Design review of a minibinder against Sporomusa tryptophanyl-tRNA synthetase

Target sequence: MNTVGRNIKYFKYVLRHKWYVFLEACKLGIPWRGLVHDFSKFSSAEWKPRVQGFSGKCLKRADGTFDLSKANDALIRSWFVHYRKNPHHWQWWITFLDTGSMVTLPISDEYRREMLADWLAVSRLPDRLDVIPWYLQNKDKIILHPETREWIETKLGIFE

Starting binder, 88 residues: MSKKLKNFLELIYASIEVFQFLYKVMGKISKKGFYEPKDVLEEAKKYADPDTQKKINELEEFLDVDFDDNDEDSIKKFEDIIEKVKKN

Folding the sequences together gives this model.
Amino acid sequence: MNTVGRNIKYFKYVLRHKWYVFLEACKLGIPWRGLVHDFSKFSSAEWKPRVQGFSGKCLKRADGTFDLSKANDALIRSWFVHYRKNPHHWQWWITFLDTGSMVTLPISDEYRREMLADWLAVSRLPDRLDVIPWYLQNKDKIILHPETREWIETKLGIFE
Amino acid sequence: MSKKLKNFLELIYASIEVFQFLYKVMGKISKKGFYEPKDVLEEAKKYADPDTQKKINELEEFLDVDFDDNDEDSIKKFEDIIEKVKKN
């Protein structure tokens, strides 16, 4: 696949994702967050490394994880930048103190809704799990403050 | 500038125009309460002139197409959509 074709395919992938997030964000009452979702992906720091590795399909595995095992440094840095710029990713709300202790903060209302919209949007893609089975399969890997986890599980209709 | 590159740039510009339009009308739409996604788009089109409605419809069609470099029907569909976007 040539460079122009790869850029077109990646643009379609990003645009479809933004479109699905917008639709889900409307249902969650945050349409403006949906429209501005992930604008950072168009920066050169995020676009170039991601388009170079793009195969034409979402790289998330059936279990909902990205396969970054063969990622070069530029691709890894693009995800690092993305997480630091986008509070709708749970990684934005955790840090390590100088003692080595990990701490979490509750995700604010707009951003936790956007995070959920993002998950629902990915679930619309072909060959993806519905959001509930995906969440249950991956919840141990998702580090959330207890307030945020309770909110998510309530919204998904997951009860003990 | 190559033909493929020109068509790609025109698609980007049309996509920006659609998102800017949606941003402008979203205040009116959100005041009407919760909407299913298709209802949001149909409501938004009520505020759009015919050119904007056409761009929204063509963008939706573009997003439905699976793109495959080795599938001539998919490539032709993609090129037809680019020509539609290019006219606006």
């Amino acid at each position: 696949m040539n460079t122009v074709g790869r850029n077109i395919k990646y643009f379609k992938y990003v645009l479809r994702h933004k479109w699905y997030v917008f639709l889900e964000a409307c249902k969650l009452g945050i349409p403006w967050r949906g429209l501005v979702h992930d604008f950072s992906k168009f920066s050169s720091a995020e676009w170039k490394p991601r388009v170079q590795g793009f195969s034409g399909k979402c790289l998330k595995r059936a279990d909902g994880t990205f396969d970054l095992s063969k990622a070069n440094d530029a691709l890894i840095r693009s995800w690092f930048v993305h997480y630091r710029k986008n509070p709708h990713h749970w990684q934005w709300w955790i840090t390590f103190l100088d003692t080595g202790s990990m701490v979490t903060l509750p995700i604010s209302d707009e951003y936790r809704r956007e995070m959920l919209a993002d998950w629902l949007a990915v679930s619309r893609l072909p060959d993806r799990l519905d959001v509930i089975p995906w969440y249950l399969q991956n919840k141990d890997k998702i580090i959330l403050h207890p307030e945020t986890r309770e909110w998510i599980e309530t919204k998904l209709g997951i009860f003990e | 500038m190559s033909k493929k590159l020109k068509n790609f740039l025109e698609l980007i510009y049309a996509s920006i125009e659609v998102f800017q339009f949606l941003y402008k009308v979203m205040g009116k739409i959100s005041k009407k309460g919760f909407y299913e996604p298709k209802d949001v788009l149909e409501e938004a089109k009520k505020y759009a002139d015919p050119d904007t409605q056409k761009k929204i419809n063509e963008l939706e069609e573009f997003l439905d197409v699976d793109f495959d470099d080795n599938d001539e029907d998919s490539i032709k569909k993609f090129e037809d959509i680019i020509e539609k976007v290019k006219k606006n």

The site is a largely helical surface near the start of the synthetase sequence shown. A hydrophobic strip runs from target Val4 and Ile8 through Phe11, Leu15 and Trp19 to Phe22, Pro31, Trp32 and Leu35, bordered by the basic Lys9, Lys12 and Arg16. The binder lays helix 1 along this strip, while helix 2 meets the region around target Trp19, and helix 3 and the loop after it follow the basic edge. All structures and outcomes here are computed rather than measured, so read each binding effect as a prediction.

1. With the starting design as the baseline, S15E+M26F lowers predicted affinity for the target. Binder Ser15 originally grazes target Phe11 and Leu15, and binder Met26 rests against target Phe22, Pro31 and Trp32. The variant cannot be placed reliably, so its contacts are unknown. A charge beside hydrophobic residues or a rigid ring replacing a flexible chain could each be responsible. Neither substitution is kept.

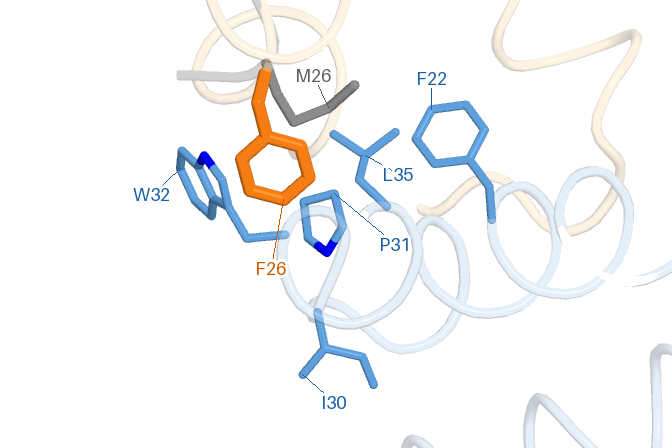
M26F, overlaid on the earlier pose near target Phe22, Pro31 and Trp32, with the old side chain gray, the new one orange and target residues blue. The close-ups each come from a single predicted structure, whose polar contacts are dashed; the discussion ignores those that don't recur across predictions.

2. As long as K4L is included, the binder is predicted to outbind the starting design by a wide margin. Lys4, early in binder helix 1, only brushes target Val4, whereas leucine packs against both Val4 and Ile8. Binder Leu5 also reaches Val4, and binder Leu63 gains a backbone hydrogen bond to target Lys12. A nonpolar side chain probably covers this end of the strip better than a charged one. This becomes the best design so far.

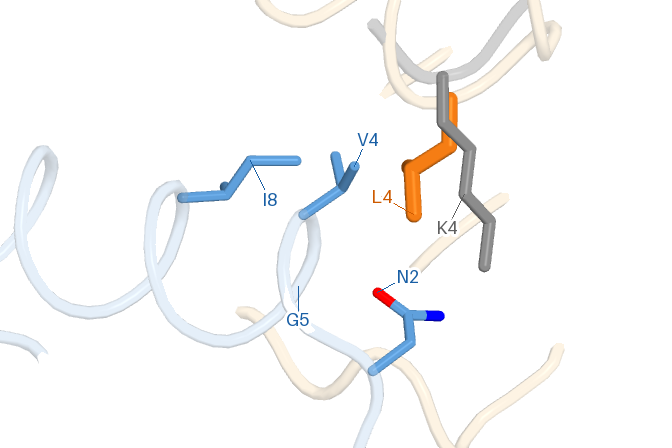
K4L beside target Asn2, Val4, Gly5 and Ile8.

3. Swapped into the best design so far, S15T does not appreciably alter modelled binding. Threonine adds a methyl group in the middle of helix 1, turning serine's glancing contact with target Phe11 and Leu15 into steady packing. That addition appears too small to matter alone, and Ser15 stays.

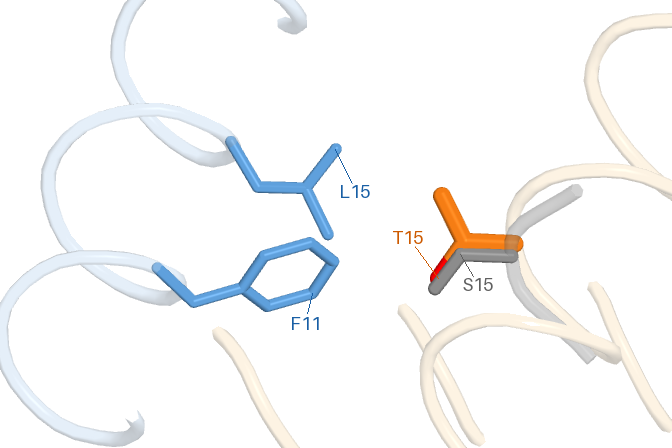
S15T beside target Phe11 and Leu15.

4. Under D68Y+F78W, computed affinity moves sharply downward. In the binder loop, Tyr68 makes a backbone hydrogen bond to target Lys9, which Asp68 scarcely reaches. In helix 4, Trp78 meets target Ile8 just as phenylalanine does. Binder Leu5 and Asp69 lose target Val4 and Gly5 respectively, so the larger rings may disturb this end of the interface, although other contacts form. Both are dropped.

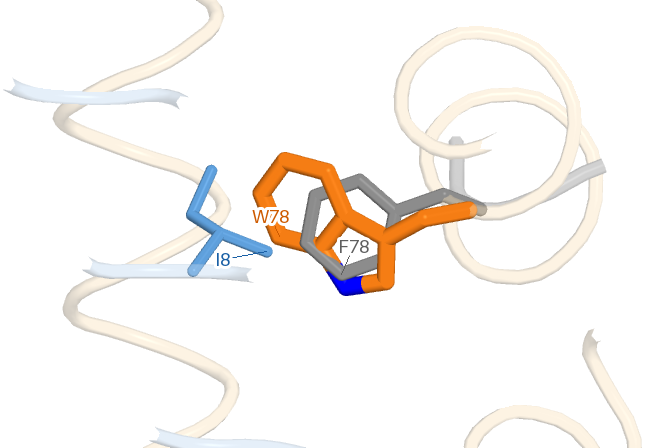
F78W beside target Ile8.

5. When it comes to M26K+F34L+L63I, predicted binding gets worse. Binder Met26 covers target Pro31, Trp32 and Leu35, while lysine retains only Trp32. Loop residue 34 loses its faint contact with target Cys26 and Lys27, and Ile63 in helix 3 keeps all of leucine's partners. A charge on the hydrophobic patch is a plausible cause, but it is not tested alone. None is retained.

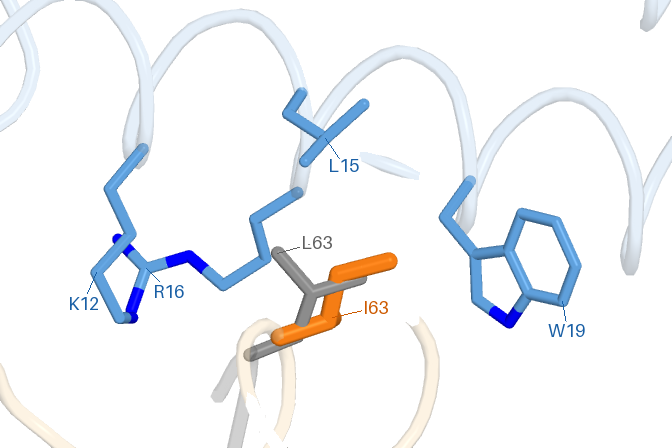
L63I among target Lys12, Leu15, Arg16 and Trp19.

6. Carrying L4K+K76E, the binder is expected to bind the target much less readily. Restoring lysine at position 4 removes the packing against target Val4 and Ile8, along with the contacts that binder Leu5 and Leu63 gain in step 2. Position 76 in helix 4 makes no lasting contact in either form. Read alongside step 2, this points to the loss of Leu4, which stays in place.

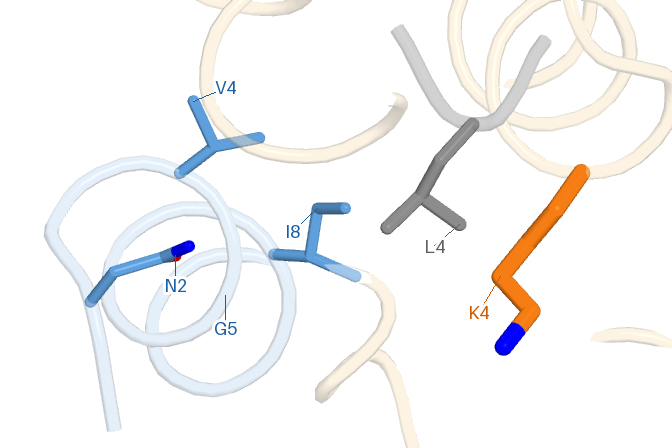
L4K beside target Asn2, Val4, Gly5 and Ile8.

7. Relative to the best design so far, L4I+S15F+F67Q greatly lowers predicted affinity. Binder Ile4 reaches target Val4 but misses Ile8, and binder Phe15 packs against target Leu15 only. In the loop, Gln67 gives up phenylalanine's contacts with target Ile8 and Lys9. Uncovering Ile8 from two sides may explain the decline, despite a new salt bridge from binder Asp71 to target Lys9. The set is discarded.

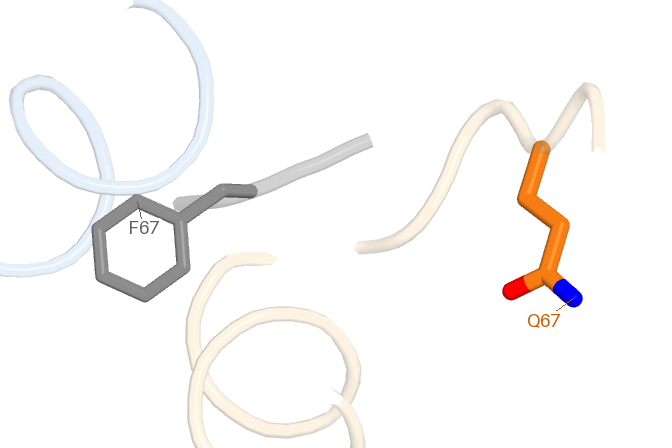
F67Q, with the old binder overlaid on the new pose and no target residue near enough to draw.

8. With L11R included, the binder is predicted to fall far short of the best design so far. Leu11 in helix 1 lies against target Phe11, while arginine finds no stable partner. Binder Leu5 and Asp69 also lose target Val4 and Gly5. A long, charged side chain beside the hydrophobic strip probably unsettles the neighbouring packing, and it is not adopted.

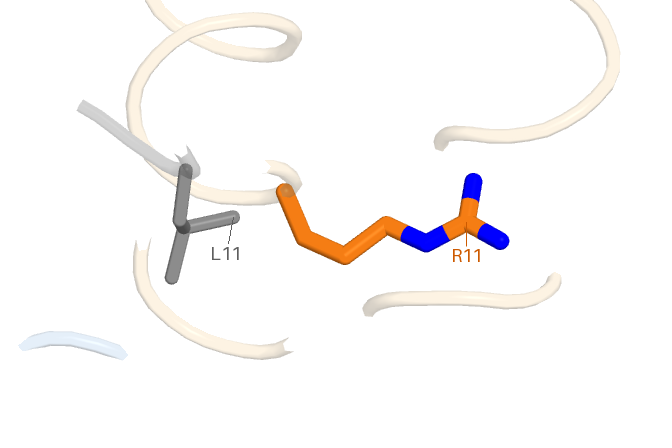
L11R, with the old binder placed on the new pose and no target residue within drawing range.

9. Introduced into the best design so far, L5A+D64N+F67E impairs modelled binding. Binder Ala5 no longer reaches target Val4, and Asn64 in helix 3 loses a marginal contact with target Lys12. Binder Glu67 trades phenylalanine's packing against target Ile8 and Lys9 for a salt bridge to Arg16. The charge pair apparently cannot make up for the combined loss of nonpolar contact, and none is carried forward.

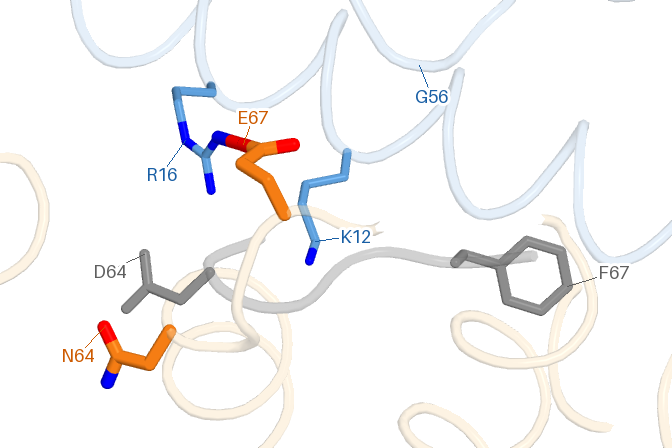
F67E+D64N near target Lys12, Arg16 and Gly56, with the old binder overlaid on the new pose.

10. Under F8M+E36N+L63V, predicted affinity moves downward. Phe8 in helix 1 spans target Asn7, Ile8 and Phe11, but methionine holds only Ile8. Loop residue 36 loses a light touch on target Lys27. Binder Val63 adds a backbone hydrogen bond to target Arg16 but lets go of Leu15. Reduced coverage at position 8 or 63 could account for the result, and the best design so far is unchanged.

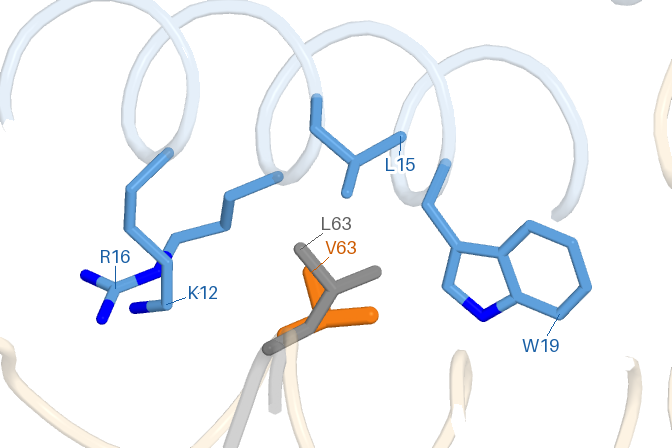
L63V among target Lys12, Leu15, Arg16 and Trp19.

11. When it comes to S15T+Y23F, predicted binding gets better. Binder Thr15 again packs against target Phe11 and Leu15. Further along helix 1, Tyr23 contacts only target Trp32, whereas phenylalanine also reaches Leu35 and Val36. Removing the hydroxyl probably lets the ring settle into this nonpolar patch. Since S15T alone is neutral in step 3, Y23F is the likely contributor, though the two may cooperate. Both are carried forward.

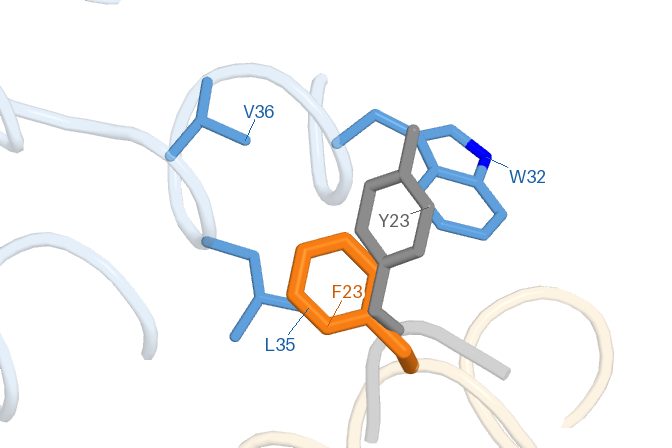
Y23F beside target Trp32, Leu35 and Val36.

12. Carrying S30R+L59V+L63M, the binder is expected to bind less readily. At the end of helix 1, Arg30 exchanges serine's packing against target Pro31 for a graze of Trp32. In helix 3, Val59 just reaches target Leu15, and Met63 keeps leucine's packing partners but loses the backbone hydrogen bond to target Lys12. Binder Val18 and Phe19 also lose target Trp19, suggesting a looser centre to the interface. This variant is set aside.

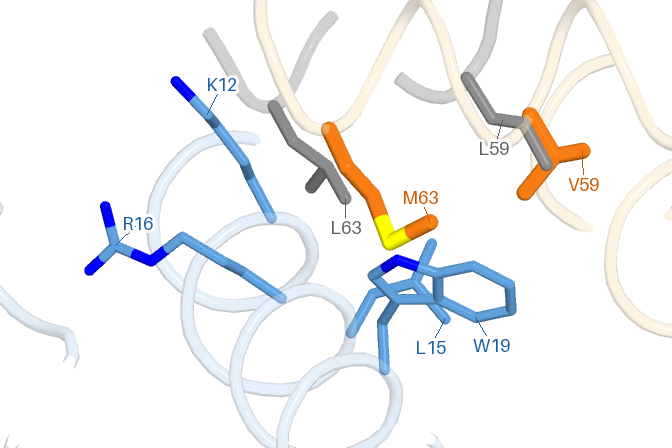
L63M+L59V near target Lys12, Leu15, Arg16 and Trp19.

13. With the best design so far as the baseline, L11I+S30R+F34I raises computed affinity. Binder Arg30 now hydrogen bonds to the backbone of target Gly29 and lies along Gly29, Pro31 and Trp32, where serine meets only Pro31. Binder Ile11 merely skims target Phe11, and Ile34 loses a faint contact with target Lys27. Arginine's reach offers an explanation, but step 12 suggests that any benefit depends on the accompanying residues. All three join the best design so far.

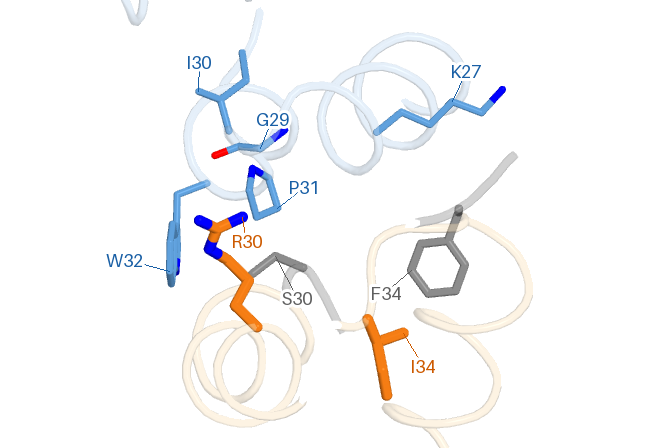
S30R+F34I near target Lys27, Gly29, Pro31 and Trp32.

14. As long as L22M+L41A+L63Y is included, the binder is predicted to underperform the best design so far by a large margin. Met22 in helix 1 loses target Leu35, and Ala41 in helix 2 loses target Trp19. Binder Tyr63 also leaves Trp19 and forfeits the backbone hydrogen bonds to target Lys12 and Arg16. The whole binder shifts, perhaps because one side chain around Trp19 is now too small and another too bulky. The three leucines stay.

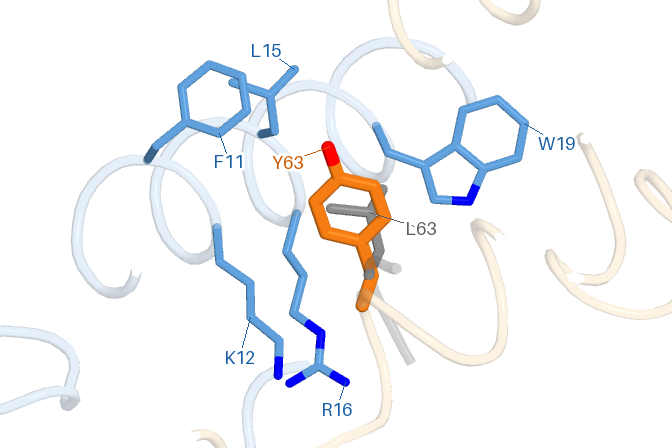
L63Y among target Phe11, Lys12, Leu15, Arg16 and Trp19.

15. Swapped into the best design so far, F62I severely impairs predicted binding. Phe62 in helix 3 contacts target Phe11, Lys12 and Leu15 and makes a backbone hydrogen bond to Lys12. Isoleucine retains only Leu15, and binder Leu4 and Leu5 lose target Ile8 and Val4 respectively. The shorter, branched side chain seems unable to span the surface that the ring covers, so Phe62 remains.

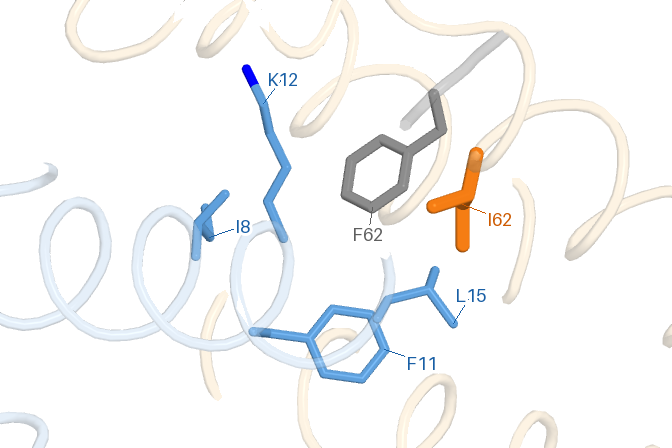
F62I beside target Ile8, Phe11, Lys12 and Leu15.

16. Under F8M+I12R+L22F, modelled affinity moves steeply downward. Binder Met8 loses target Phe11, while binder Arg12 still touches that ring but brings a charge where isoleucine has none. Binder Phe22 keeps leucine's partners, target Trp19, Phe22 and Leu35, yet its neighbour Phe23 loses a backbone hydrogen bond to target Trp32. Poorer nonpolar cover of Phe11 is a reasonable inference, though the three effects cannot be separated. None is kept.

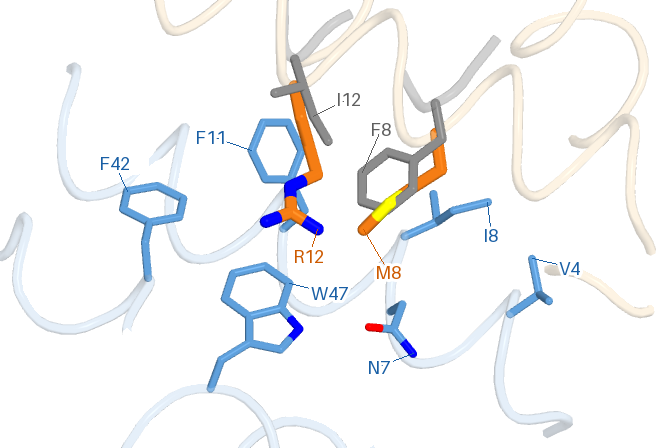
F8M+I12R near target Val4, Asn7, Ile8 and Phe11.

The best design overall comes from step 13 and carries K4L+L11I+S15T+Y23F+S30R+F34I. It is predicted to bind far better than the starting design, with a confidently modelled interface.

Final binder: MSKLLKNFLEIIYATIEVFQFLFKVMGKIRKKGIYEPKDVLEEAKKYADPDTQKKINELEEFLDVDFDDNDEDSIKKFEDIIEKVKKN

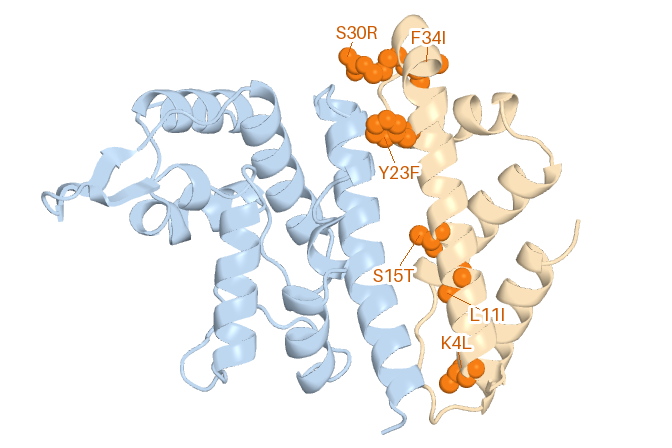
The final complex, with the target pale blue, the binder pale orange and side chains that differ from the start shown as orange spheres.

The predictions favor continuous nonpolar cover of the target's hydrophobic strip. The clearest evidence, from single substitutions, supports leucine at binder position 4 against target Val4 and Ile8, and phenylalanine at 62 across target Phe11, Lys12 and Leu15. At the other end, they favor binder Phe23 against target Trp32, Leu35 and Val36 and, in the company of Ile11 and Ile34, binder Arg30 reaching the backbone of target Gly29. Position 15 accepts serine or threonine.

Less directly, the combined substitutions support keeping binder Phe8 and Phe67 around target Ile8, binder Ile12 on target Phe11, the leucines at 22, 41 and 63 around target Trp19, and binder Met26 beside target Pro31. Binder residues 62, 63 and 65 also hold target Lys12 through backbone hydrogen bonds. The predictions disfavor lysine at 4 and arginine at 11 and, less certainly, charges at 12, 15 and 26 or giving up the ring at 67 for a salt bridge.